# Nanobody substitutions against a winged helix protein

The target was a winged helix DNA-binding domain-containing protein from the PVC group.

Target sequence: MQPLDIQQLDTTVHGPVRLGVLAALQVDGPLNFTTLRKRLKVSDGAIGLHLRKLEDTGYIKSSRAFVGRRPQTKYVLTRQGRKAFHAYLDQMQGLLDAVRGRGRQ

Starting nanobody, numbered sequentially along the chain: EVQLVESGGGVVQPGGSLRLSCAASGFSISDAYMYWYRQAAGIERELIASINIEGITNYVDSVKGRFTISRDNSENTMYLQMNSLRAEDTGLYYCAAWEVDPDDNVHQYWGQGTLVTVSS

A model of the two together, with the target as the first chain:
Amino acid sequence: MQPLDIQQLDTTVHGPVRLGVLAALQVDGPLNFTTLRKRLKVSDGAIGLHLRKLEDTGYIKSSRAFVGRRPQTKYVLTRQGRKAFHAYLDQMQGLLDAVRGRGRQ
Amino acid sequence: EVQLVESGGGVVQPGGSLRLSCAASGFSISDAYMYWYRQAAGIERELIASINIEGITNYVDSVKGRFTISRDNSENTMYLQMNSLRAEDTGLYYCAAWEVDPDDNVHQYWGQGTLVTVSS
């Protein structure tokens, strides 16, 4: 990949909120809606649309869990989502290498 | 069937150390997000440390540099090394797991807790 190859960027991952969701789930594991909203500092409506997009694509999945007797929805990074996120990170590393002249290694 | 069993709690002086263990059975910890929570009297249970499926660890600020989470997949056991203990570290310590199965369904498990008391 000698020039910048933007055609292979995953546009579902390449967005600040969705990228932030995937990163948070990768690092911290399953998280609920409120934790994601607060961490990403977005409105309830905005985070909901982004979570729906990720879920429709198959990159995250909602799961029901309990804290005591209280049901909670937790979002989890699926195997497909983890693969897509890592592929995106590899592509971004390649773009960084190209800009800085290191991708020949 | 599925169990998480904590051990290693006890009474320790300020500045001391303890190592907590969380032995898992009924699932492989290599397929799980693993967590340590603590509950002090009169407050809700708080997450203090985590280790994800890839082995990346995370800590709340109040324990960073003092506590170390680790896992031994061959023993199916997670650990919490607690150094430089303070009175405010007193509480009931729980391990927890979120197992993600091959269909991406999540199963939540909790241990019973082990008590840590830091007092002179």
């Amino acid at each position: 990949m000698q020039p910048l190859d933007i055609q292979q960027l995953d546009t579902t991952v390449h967005g600040p909120v969705r990228l932030g969701v995937l990163a948070a789930l990768q690092v911290d594991g399953p998280l609920n809606f409120t934790t994601l909203r607060k961490r990403l500092k977005v409105s309830d409506g905005a985070i909901g649309l982004h979570l729906r997009k990720l879920e429709d694509t198959g990159y995250i999945k909602s799961s029901r869990a309990f804290v005591g007797r209280r049901p909670q929805t937790k979002y989890v990074l699926t195997r497909q989502g983890r693969k897509a996120f890592h592929a995106y990170l590899d592509q971004m590393q390649g773009l960084l290498d190209a800009v800085r002249g290191r991708g020949r290694q | 069937e599925v169990q998480l069993v904590e051990s290693g709690g006890g009474v320790v002086q300020p500045g001391g150390s303890l190592r907590l263990s969380c032995a898992a059975s009924g699932f492989s910890i290599s397929d799980a997000y693993m967590y340590w929570y603590r509950q002090a009297a009169g407050i809700e249970r708080e997450l203090i440390a985590s280790i994800n499926i890839e082995g990346i660890t995370n800590y709340v600020d109040s324990v960073k540099g003092r506590f170390t989470i680790s896992r031994d997949n061959s023993e199916n056991t997670m650990y919490l090394q607690m150094n430089s203990l303070r009175a405010e570290d007193t509480g009931l310590y729980y391990c927890a797991a979120w197992e993600v199965d091959p269909d991406d369904n999540v199963h939540q498990y909790w241990g019973q807790g082990t008590l840590v008391t830091v007092s002179s």

All structures and binding outcomes here were predicted by computation, not measured.

## 1. Q108Y

Let's begin in the binder's CDR3, where Q108Y made the modelled interaction weaker. The glutamine had rested against target A65 and hydrogen-bonded to the backbone of target F66. With tyrosine, the complex could not be placed reliably, so a poor fit for the larger ring was only a guess. The starting design remained the current lead.

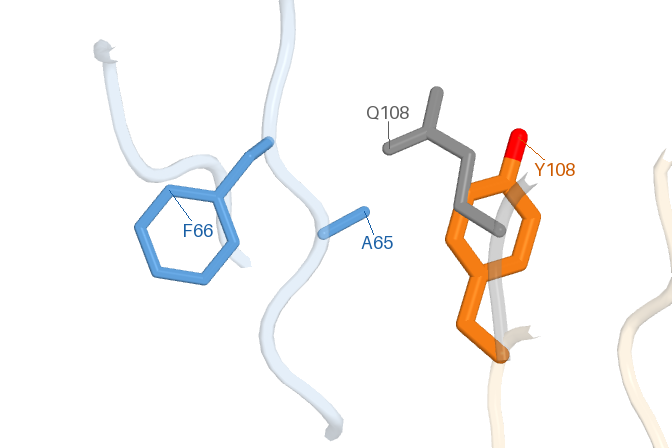
Q108Y beside target A65 and F66, with the old side chain gray, the new one orange and the target's residues blue. These views use one predicted model apiece and draw its polar contacts as dashes; the text counts only contacts that most of the models share.

## 2. V100Q

With V100Q, also in CDR3, the modelled interaction became far stronger. Valine had only grazed target V76 and R79. Glutamine settled against V76 and hydrogen-bonded to target R82 and the backbone of target L77, while its own backbone bonded to R79. A longer side chain with a polar tip apparently reached partners that valine could not, outweighing contacts lost at binder V106 and Q108. This variant became the current lead.

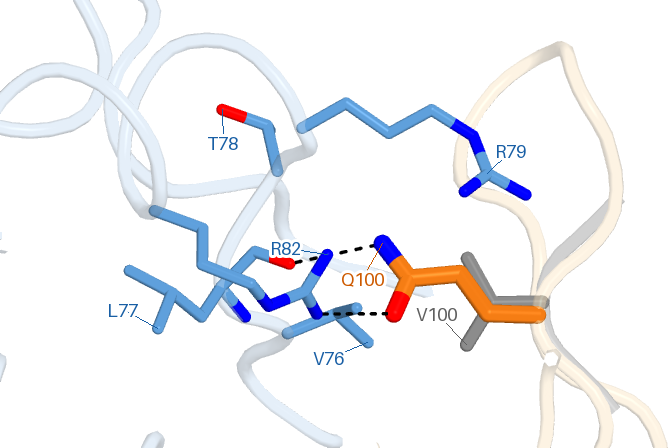
V100Q with target V76, L77, T78, R79 and R82.

## 3. N105Q

Lengthening a CDR3 amide through N105Q left the modelled interaction about the same. Asparagine had hydrogen-bonded to target K61, and glutamine bonded instead to nearby target S63. It looked like an even trade, and the substitution was not kept.

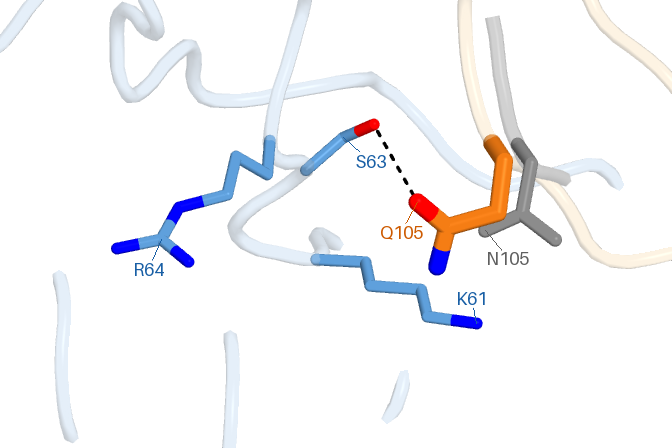
N105Q with target K61, S63 and R64.

## 4. N105D

At the same position, N105D strengthened the modelled interaction. Aspartate turned the hydrogen bond with target K61 into a salt bridge and also bonded to target S63, although binder Y33 lost contact with target L25 and D28. Offering a negative charge to the lysine was a plausible source of the gain, and D105 joined Q100 in the current lead.

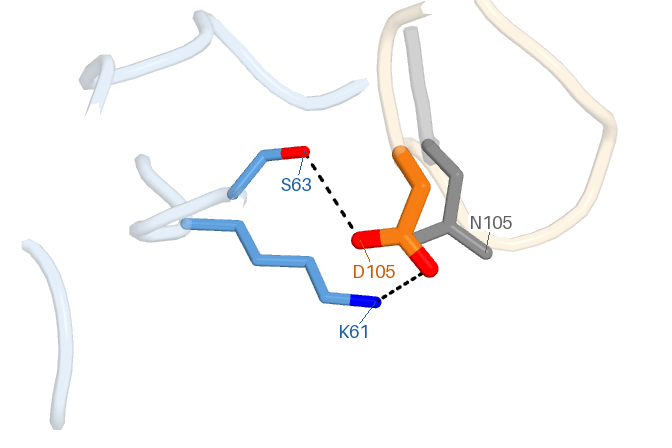
N105D with target K61 and S63.

## 5. Q100V

Putting valine back, Q100V, made the modelled interaction far weaker. The hydrogen bonds to target L77, R79 and R82 disappeared, leaving only a light touch on target V76 and R79. Binder D104 also lost a salt bridge to R79, which suggested that the glutamine helped position the surrounding loop. Q100 stayed.

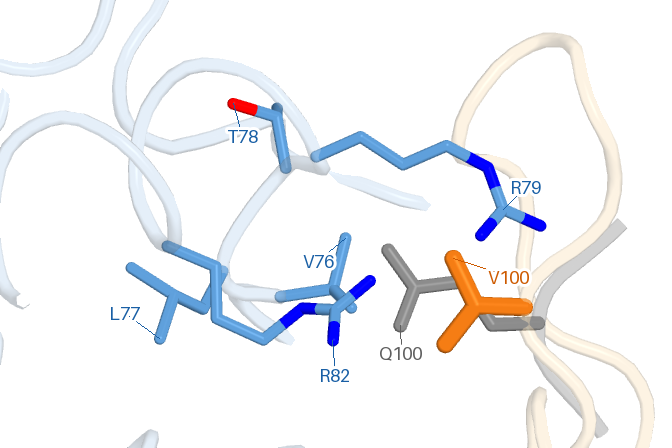
Q100V with target V76, L77, T78, R79 and R82.

## 6. D101N

Next door in CDR3, D101N greatly weakened the modelled interaction. Aspartate had bonded to target R79 through its own backbone, whereas asparagine held no lasting contact. The whole binder shifted, and its Y33 let go of target P30 and R82.

Why should a side chain matter when the contact came from the backbone? Perhaps the acid shaped the loop or suited the nearby arginines, but the contacts did not settle this. The current lead kept D101.

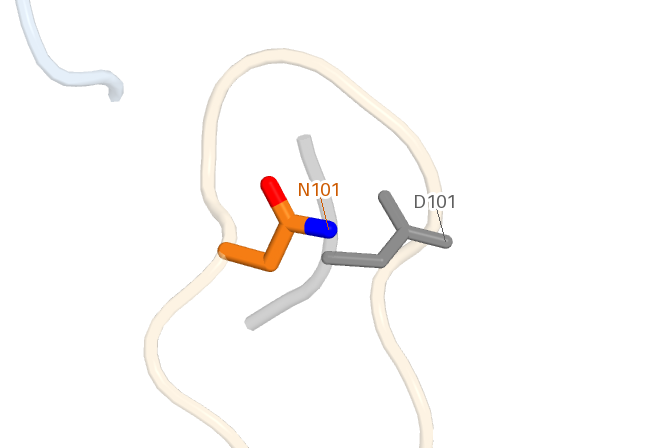
D101N, with no target residue close enough to be drawn.

## 7. N58K/Q108H

The pair N58K/Q108H gave a stronger modelled interaction. In CDR2, asparagine had leaned on target V27, while lysine formed a salt bridge with target D28, despite coming near the positive charge of target R39. In CDR3, the glutamine had by now been only brushing target F66, V67 and G68, and histidine lay against V67.

Either the charge pair or the closer fit could have helped, and neither substitution was tried alone. Both were carried into the current lead.

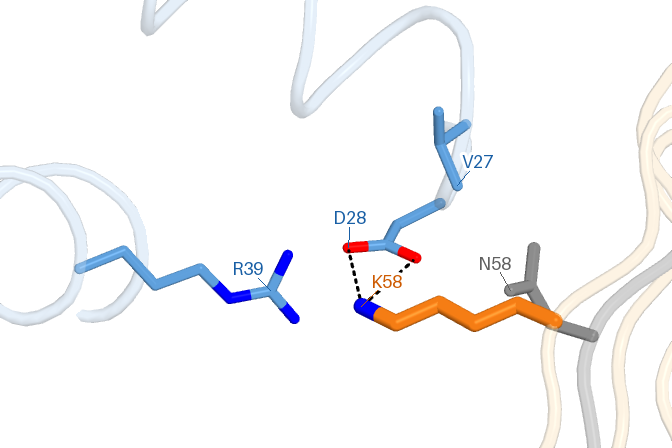
N58K with target V27, D28 and R39.

## 8. V106P

The modelled interaction got weaker with V106P in CDR3. Valine had nestled against target P30 and V76 and made a backbone hydrogen bond to target S63. Proline touched target P30, S63 and K74, but gave up that bond and the V76 contact. Proline lacks a backbone amide hydrogen and restricts a loop's shape, and either property might have been the cost. Valine was retained.

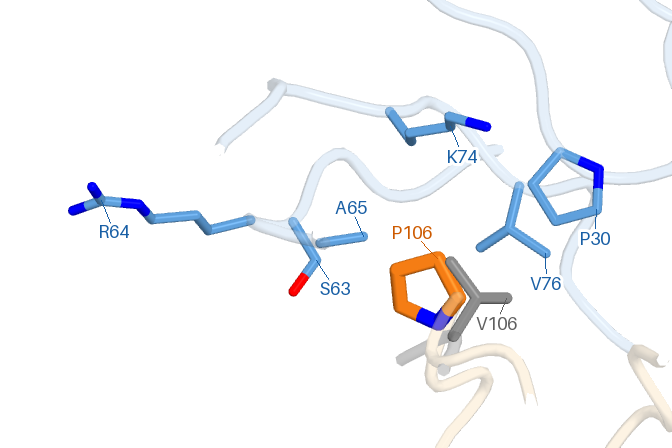
V106P with target P30, S63, K74 and V76 among the surrounding residues.

## 9. N52D/V106D

Introducing two acids, N52D/V106D, left the modelled interaction far weaker. In the current lead, N52 of CDR2 had hydrogen-bonded to the backbone of target Q26, and binder V106 had covered target P30 and V76. The variant yielded no trustworthy binding arrangement, so its contacts were unknown. A charge on that nonpolar patch could have been costly, but the effects of the substitutions could not be separated. Both were dropped.

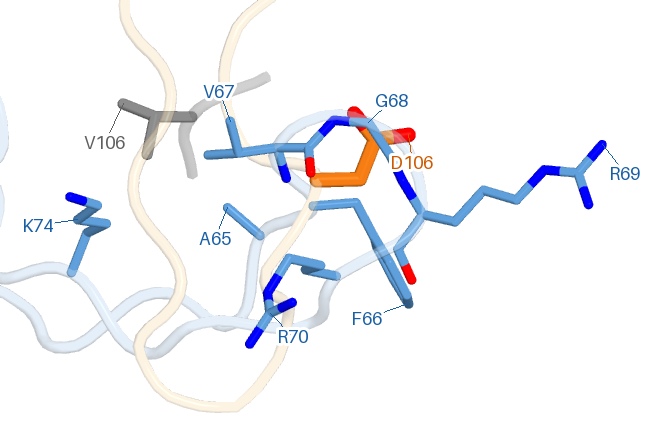
V106D, with the variant laid onto the earlier design's pose, near target A65 through R70 and K74.

## 10. D105N

Reversing an earlier substitution with D105N made no clear difference to the modelled interaction. The salt bridge to target K61 reverted to a hydrogen bond, and the bond to target S63 was lost. Recall that aspartate had helped before N58K/Q108H arrived. Its advantage may have depended on the rest of the design, though the contacts did not show how. D105 stayed in place.

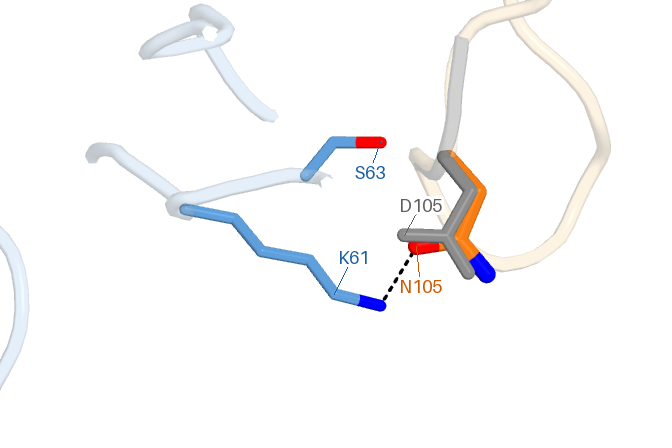
D105N with target K61 and S63.

## 11. Y35L

Over in CDR1, the modelled interaction held roughly steady with Y35L. Tyrosine had hydrogen-bonded to the backbone of target D28, and leucine found no stable partner. Meanwhile, binder Y33 moved against D28 and binder E54 gained a salt bridge with target R82. Either these compensated or the original bond had mattered little. The current lead was unchanged.

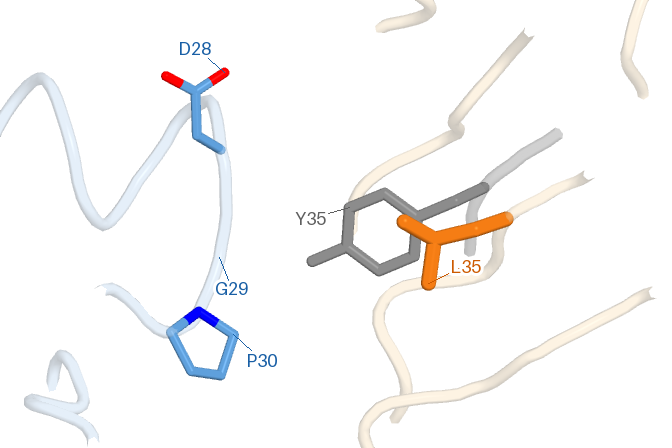
Y35L with target D28, G29 and P30.

## 12. D104H

Back in CDR3, D104H produced a much weaker modelled interaction. Aspartate had sat against target T78 and engaged target R79 through both a salt bridge and a hydrogen bond to its backbone. Histidine maintained none of this, and binder Q100 also slipped off target V76. A small acid seemed well matched to the start of this target helix, where a larger, mostly neutral ring could not replace it. D104 was kept.

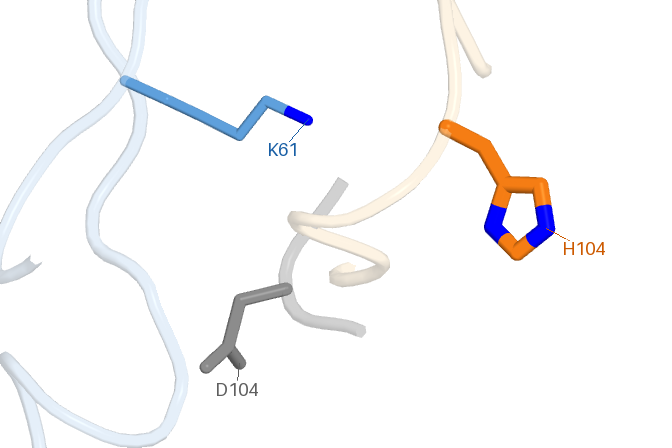
D104H, with the old binder laid onto the new pose, near target K61.

## 13. Q100V

Q100V came up again, now in a design carrying N58K/Q108H, and the modelled interaction weakened. This time valine contacted target T78 and preserved the backbone bond to target R79, which may have been why the loss was smaller than before. It still lacked glutamine's contacts with target V76, L77 and R82. Glutamine had beaten valine in every comparison, and it remained.

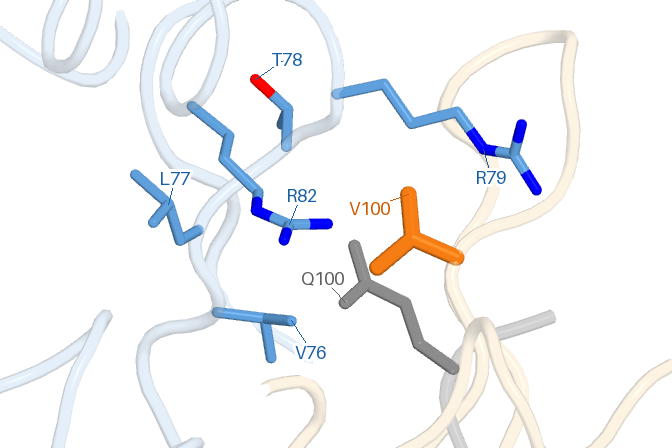
Q100V beside target V76, L77, T78, R79 and R82.

## 14. E54D

Shortening a CDR2 acid, E54D, left the modelled interaction essentially unchanged. Glutamate had lain against target H86 and hydrogen-bonded to it. Aspartate lost the close fit but kept a bond to H86 and added one to target Q26. Either length seemed to serve, and the current lead retained E54.

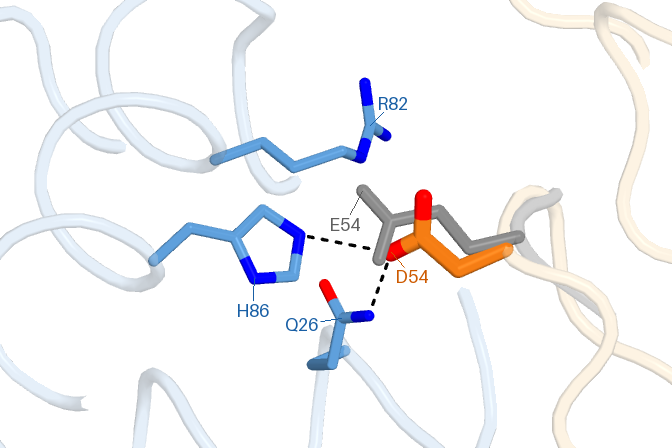
E54D with target Q26, R82 and H86.

## 15. E54Y

When the same position took a ring, in E54Y, the modelled interaction became far weaker. Tyrosine pressed against target Q26 and R82 and hydrogen-bonded to R82, but no longer engaged target H86. Binder Y33 lost its own bond to R82, and binder W98 and D105 lost contacts too. Taken with the aspartate result, this suggested that an acid reaching H86 was worth more than added bulk. The variant was set aside.

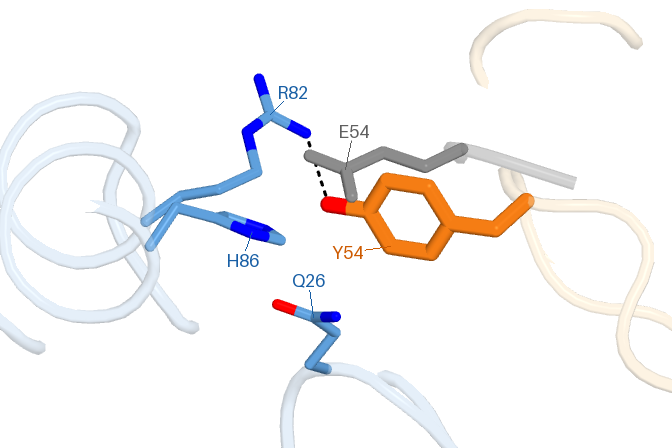
E54Y with target Q26, R82 and H86.

## 16. D103E

D103E, in CDR3, scarcely moved the modelled interaction. Both residues hydrogen-bonded to target K61 through the binder's backbone, so a longer side chain of the same charge probably had little to alter. The substitution was not carried forward.

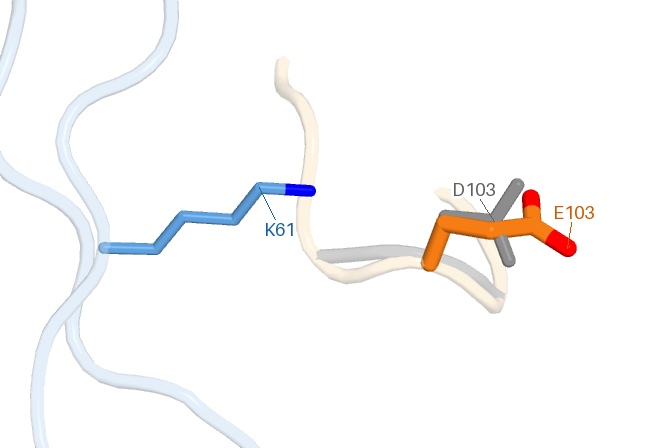
D103E with target K61.

## 17. H108M

A weaker modelled interaction followed H108M in CDR3. Histidine had rested on target V67, whereas methionine only skimmed target F66. The compact ring may have fitted this strand better than a flexible chain, although the earlier tyrosine result warned that not every ring would do. H108 stayed.

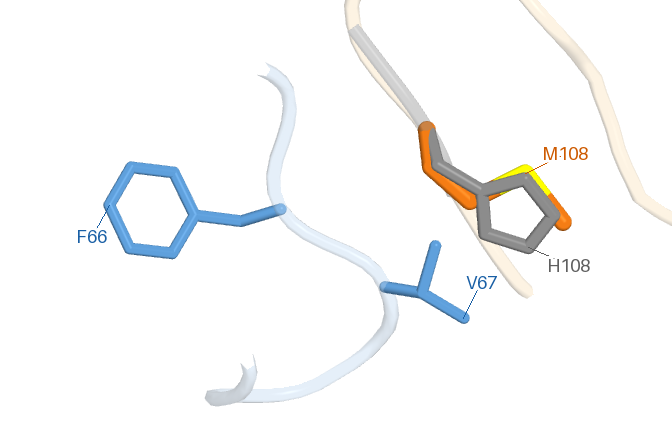
H108M with target F66 and V67.

## What this target wanted from a binder

The best design carried N58K/V100Q/N105D/Q108H. Its modelled interaction was far stronger than that of the starting nanobody, and its interface was predicted with confidence.

Final sequence: EVQLVESGGGVVQPGGSLRLSCAASGFSISDAYMYWYRQAAGIERELIASINIEGITKYVDSVKGRFTISRDNSENTMYLQMNSLRAEDTGLYYCAAWEQDPDDDVHHYWGQGTLVTVSS

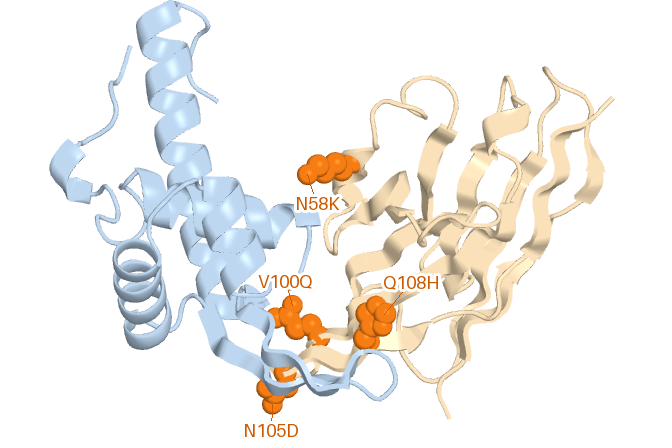
The whole final complex, with the target pale blue, the binder pale orange and the side chains that differ from the start as orange spheres.

So what did the predictions favor? Above all, they favored a polar, acidic CDR3 facing target V76 through R82. That meant glutamine at binder position 100 for its reach and hydrogen bonds, aspartate at 104 to pair with target R79, and aspartate at 101, whose role was less clear. Beside these, binder V106 covered target P30 and V76. Binder Y33 and W98 also surrounded P30, though neither was varied.

In CDR2, the predictions favored an acid of either length at 54, facing target H86. Lysine at 58, opposite target D28, and histidine at 108, against target V67, were favored as a pair. Aspartate at 105 helped in one setting and was dispensable in another, while binder positions 35 and 103 tolerated the substitutions tried.

The predictions argued against valine at binder position 100, asparagine at 101, histidine at 104, proline at 106, tyrosine at 54, tyrosine or methionine at 108, and aspartates at 52 and 106 together.